User: What surface does this binder cover on its target, UDP-glucose 4-epimerase from Moorella?

Target sequence: MEWPFCGCSLVAGDDQGYELSFAREITYISLRYFKVGGADRDGRIGEGEEDATHFITLATRTAAGKRPYLSVFGTDYPTPDGICIRDYIHVEDLAEAHVLAVEALERGGPTAAYNLGSGRRYSVLEVIKAAEKVTGQKVPYRVGPRRPGDPAVLVASAEKAMAELEWRPRYTELEDIIATAWQWHSRRPRVS

Starting binder: DDDDDDDDDDLYYFFDYLFDVIDDLFKRRGKKLKKKTIVILIIFDGNVFFIYNDDDRFYYFRAR

Predicted structure:
């Protein structure tokens, strides 16, 4: 399927990933992010339970008894507990970054690229333990081999986004992110 | 050969969810999209998405 803009193509870019190549001079903003979690803090909007794939959502569903266990892929990474480390961004903070990017372009801002991250890092096991603390429920897990291509640490500095977009993540504590996801899943009846 | 079709379905649900949150944020702030074309490239979970607006709607498609 062709791109919606004539003459636009995707090319491999610098060490931050991909760029758009335009035949016309169109400014755009690239946003790169890795792991997302949480739900709207007022409980109005949340990820659908049946098809959720984000680790924090899966952890809260496991805590609710809707899954038998989580999978932990690899325990021999060069990290303090041997397990992969990720940065988790609350969905509202992620949405804020998108809104700020739209506003910058509306004001005639230049093409730019930003990494997004909360500035906090957690192993998959630390997320499981935080979910157990927040929910008061067990979160069973099974260990399997590494997945091909999973890096030991997948984070990036968001300093450029904070400086240039004035992006200020509000959810910096993992337990708060998990609590919003847990509130969402606890309120919705499971039908099927 | 290493593609996982289950991941594609999960990405669509994620983007539907994210767009709901973005739309809610616009509404809560009283912001409206101008009629200027806005383009955002998303790089997420090994995938590349292209987001653009046309009037009051955001559209997206997977570039890879």

Reply: It covers a largely nonpolar face of the target's helix from Val91 to Glu106, the strand from Tyr28 to Tyr33, and nearby loops. The binder lays a helix across this surface and pairs its first strand with the target's. All structures and outcomes here are computed, not measured.

User: Each trial mutates the best binder so far, the parent. Would it bind better or worse after I42L?

Reply: Worse, the prediction says. In the first strand, Leu42 keeps isoleucine's contact with target Tyr33 and adds Leu31, but binder Phe14 and Phe44 each lose packing. Isoleucine's branching near the backbone may suit this strand better.

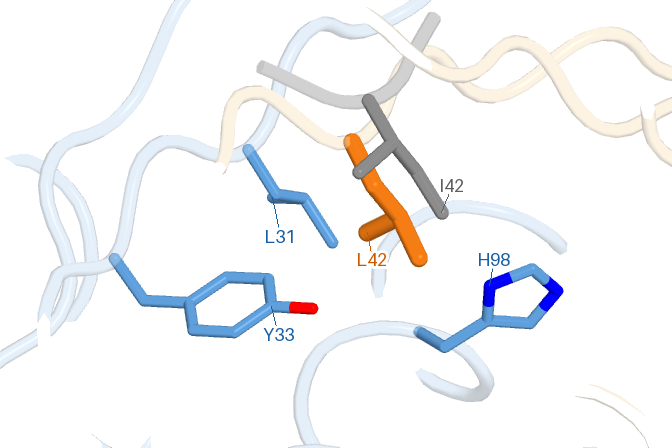
I42L, with the old side chain gray, the new one orange, and target Leu31, Tyr33 and His98 blue. Here and below, any dashes link polar atoms that lie close in one sampled model; a bond that most other predictions lack is treated as absent in the text.

User: If you tried F14R, what would you anticipate?

Reply: A steep predicted decline. Phe14, on the helix, rests against target Tyr33, Val36 and His54, whereas the arginine variant cannot be placed reliably. A charged side chain probably fits that greasy patch poorly.

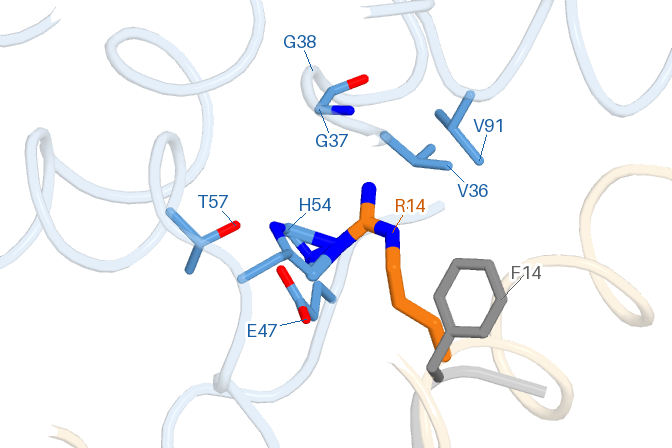
F14R near target Val36, Glu47, His54 and Val91.

User: Does the variant with Y13F, L18F, I38N and Y52W hold on more tightly?

Reply: Seemingly not; its modelled grip loosens drastically. In the parent, Tyr13 touches target Asp51, Leu18 meets Leu94 and Ala95, Ile38 meets Val102, Leu105 and Glu106, and Tyr52 covers Pro4 and Phe5. No dependable arrangement emerges afterward. Added bulk or the polar Asn38 could be responsible.

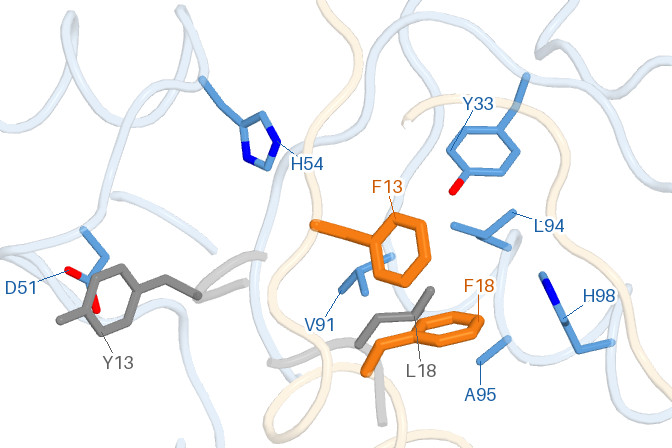
L18F and Y13F near target Asp51, Leu94 and Ala95.

User: Tell me whether V21T leaves binding better or worse than the parent's.

Reply: Neither; predicted binding looks about equal. This helix residue keeps target Glu92 and Ala95 while losing Val91. Threonine resembles valine in shape, which may make its hydroxyl tolerable.

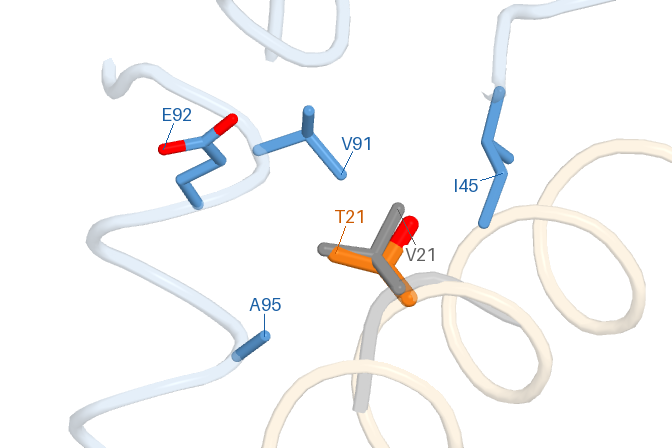
V21T beside target Val91, Glu92 and Ala95.

User: What happens to binding with F14L, I43L, F44D and Y52L?

Reply: It likely goes down, and the modelled binder shifts. Leu14 retains only target Val36, Leu43 loses the backbone hydrogen bonds to Leu31 and Tyr33, Asp44 trades Tyr33 for Leu154, and Leu52 leaves Pro4 and Phe5. Lost aromatic packing and weaker strand pairing are both plausible causes.

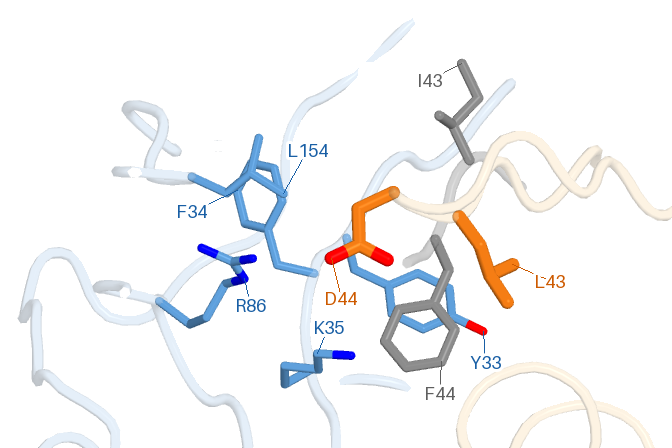
F44D and I43L near target Tyr33, Phe34 and Leu154, with the old binder laid onto the new pose.

User: Would binding be better or worse after F50Y?

Reply: Neither, it is predicted to be similar. In the second strand, the ring stays on target Trp3 and exchanges Phe5 for Leu20. Either aromatic seems to serve.

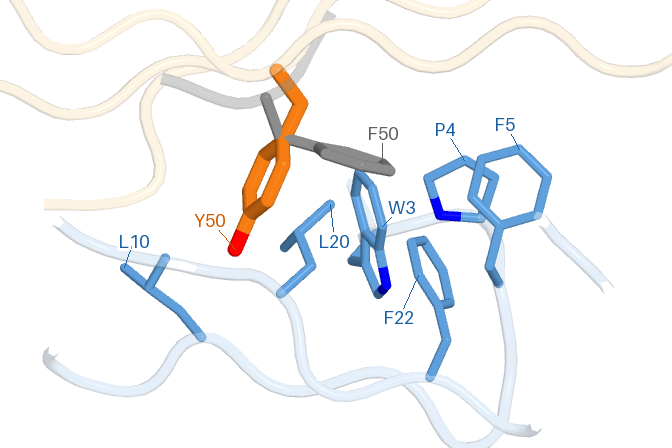
F50Y among target Trp3, Phe5 and Leu20.

User: What would you anticipate from V48P?

Reply: A decline in predicted binding. Proline touches target Leu10 and Tyr18 just as valine does, so the contacts don't explain it. Lacking a backbone NH, proline may disturb the binder's second strand.

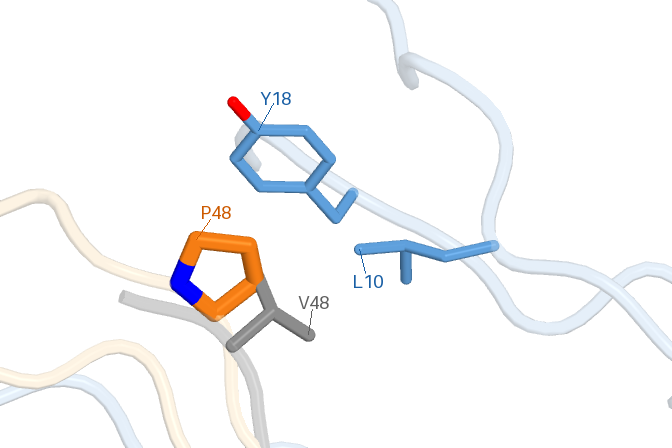
V48P beside target Leu10 and Tyr18.

User: Does the V48H variant hold on more tightly?

Reply: Seemingly not; its computed grip loosens. Histidine keeps no stable contact with target Leu10 or Tyr18, and the binder moves. This spot may prefer valine, which is both nonpolar and comfortable in a strand.

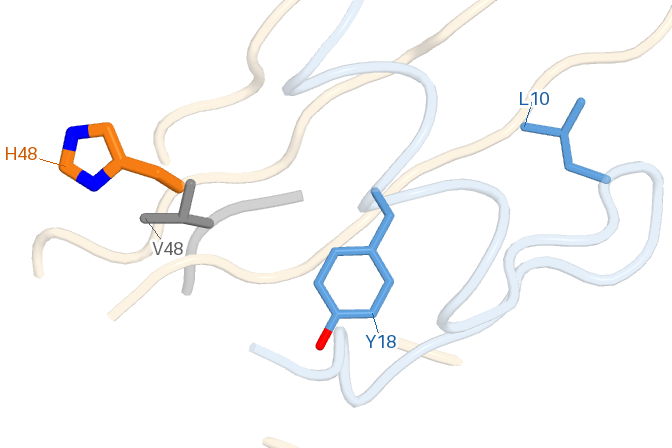
V48H with target Leu10 and Tyr18.

User: Tell me whether L25Y leaves binding better or worse.

Reply: Better, by prediction, so this becomes the parent. On the helix, Leu25 lies against target Ala95, Glu96 and Val99. Tyrosine keeps Val99 and hydrogen bonds to Glu103, while the binder shifts and Phe14 reaches Val91 and Leu94. A ring tipped with a hydroxyl plausibly suits a nonpolar surface bordered by glutamates.

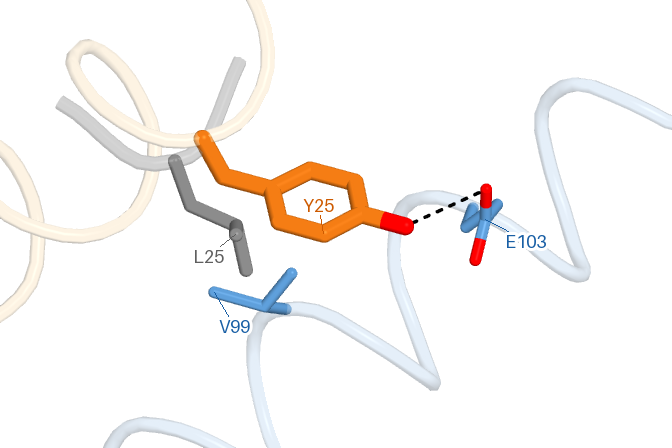
L25Y with target Val99 and Glu103, the old binder laid onto the new pose.

User: What happens with D3N, L33Y, F50I and Y52A?

Reply: Modelled binding likely goes down. Asn3 gives up a salt bridge to target Arg67, Tyr33 in the binder's loop settles on Glu106, and Ile50 keeps Trp3 and Leu20. Ala52 loses Pro4 and Phe5 and only grazes Trp3. That missing ring could matter, though it isn't tested alone.

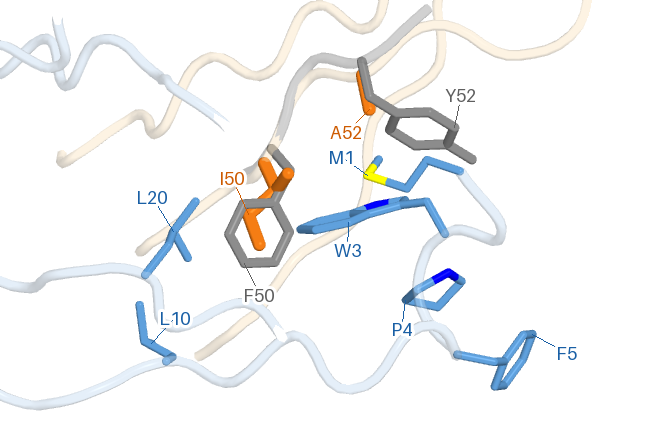
F50I and Y52A near target Trp3, Pro4, Phe5 and Leu20.

User: Would the binder do better or worse after Y17Q, K31L, L33F and L41V?

Reply: Better, the prediction says, and all four carry forward. As the binder shifts, Gln17 replaces tyrosine's broad packing and its bond to target Asp40 with a hydrogen bond to the Arg44 backbone. In the loop, Leu31 removes a positive charge near target Arg107 and packs against Val102, while Phe33 covers Val102 and Glu106, which leucine only brushes. Val41 preserves the strand pairing and exchanges target Tyr18 for Leu20. Fuller nonpolar cover of Val102 may help, but no single mutation can take the credit.

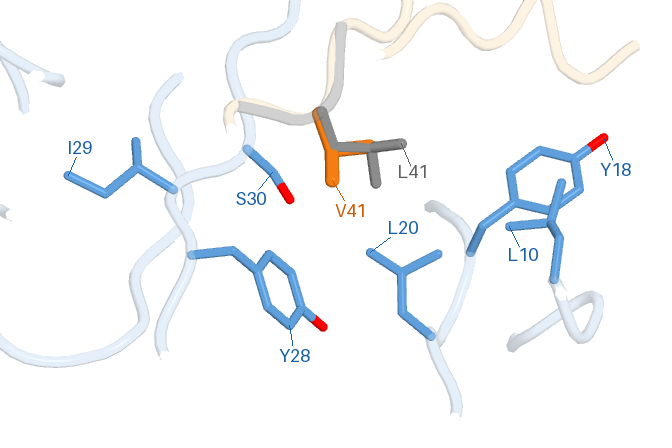
L41V near target Leu20, Tyr28, Ile29 and Ser30.

User: If you tried F15I, V21T, Y25I and F44A, what would you anticipate?

Reply: A large predicted decline. In this parent, Tyr25 hydrogen bonds to target Glu92, which isoleucine cannot do. Ala44 loses Phe34 and Val36, Thr21 moves from Asp40 and Arg44 to Glu92 and Ala95, and position 15 loses a faint contact with Tyr33. Removing the rings at 25 and 44 is a reasonable suspect.

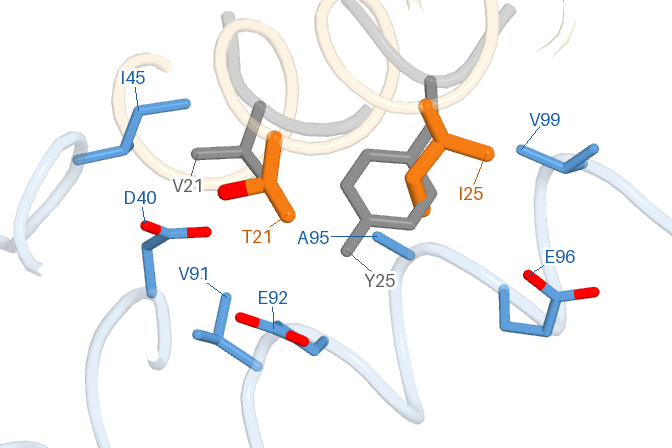
V21T and Y25I near target Asp40, Glu92, Ala95 and Val99.

User: Does the I51F variant hold on more tightly?

Reply: Seemingly not; its modelled grip loosens. This second-strand residue hardly reaches the target, skimming His98 before and Val102 after. Binder Tyr25 loses its bond to Glu92, so the extra bulk may act indirectly.

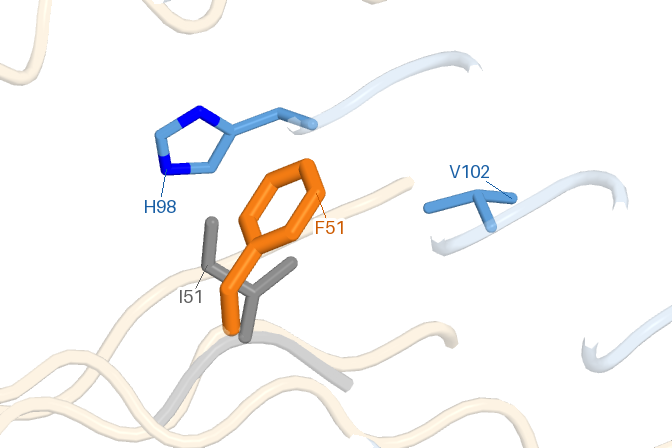
I51F near target His98 and Val102.

User: Tell me whether I40V leaves binding better or worse.

Reply: Worse, as computed. From the first strand, Ile40 reaches target Leu31, Ala101 and Val102, but valine reaches only Leu31. Being one carbon shorter, it probably underfills the space between the target's strand and helix.

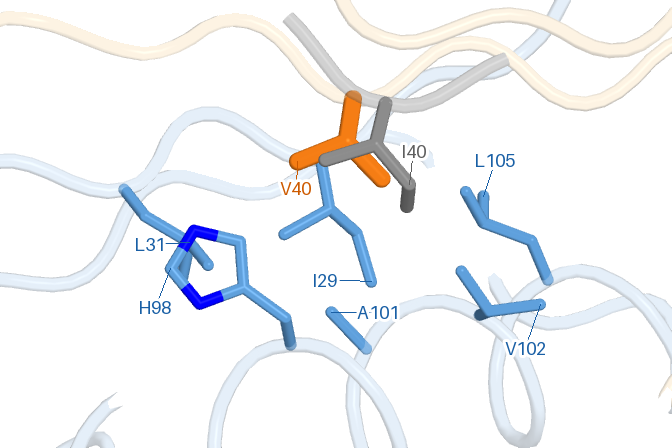
I40V among target Leu31, Ala101 and Val102.

User: What happens with Y25L, R29K, I40V and I42L?

Reply: Predicted binding drops sharply, and the binder shifts. Leu25 loses the hydrogen bond to target Glu92, and Lys29 keeps the salt bridge to Glu103 but not Glu96. Val40 loses Val102, and Leu42 trades His98 for Leu31. Both strand mutations also fare worse singly, so the costs may accumulate.

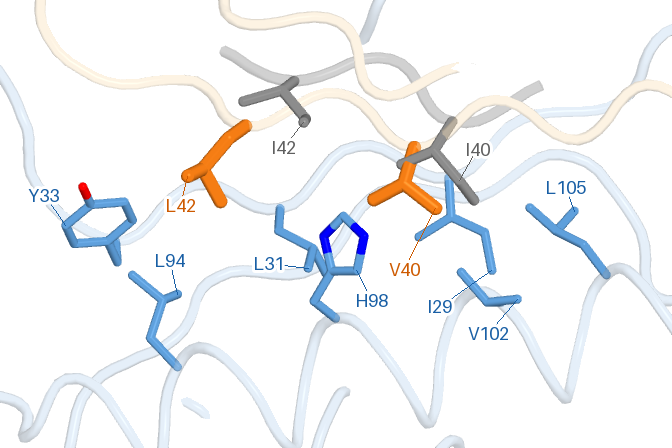
I40V and I42L near target Leu31, Tyr33, His98 and Val102.

User: Which design is best overall, and what does this target want?

Reply: The best carries Y17Q, L25Y, K31L, L33F and L41V, and is predicted to bind far better than the start.

Final binder: DDDDDDDDDDLYYFFDQLFDVIDDYFKRRGLKFKKKTIVIVIIFDGNVFFIYNDDDRFYYFRAR

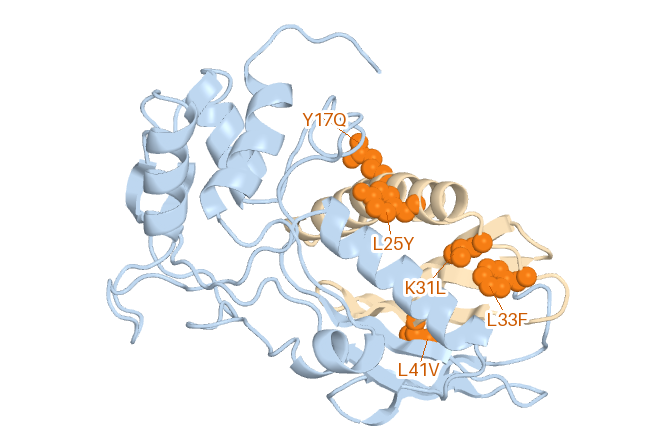
The whole final complex, with the target pale blue, the binder pale orange, and side chains that differ from the start as orange spheres.

The predictions favor a binder strand that pairs with the target's backbone through Val39, Val41 and Ile43, with isoleucines at 40 and 42 for packing and valine at 48 on the next strand. On the binder's helix, they favor phenylalanine at 14 against a nonpolar patch and tyrosine at 25 within reach of a glutamate. Arg28 and Arg29 complement the target's acidic residues.

With less certainty, since the evidence comes from combined mutations, they favor nonpolar residues at 31 and 33 over target Val102, and rings at 44 and 52. Taken singly, threonine at 21 and tyrosine at 50 look tolerable. They argue against arginine at 14, valine at 40, leucine at 42, proline or histidine at 48, and phenylalanine at 51.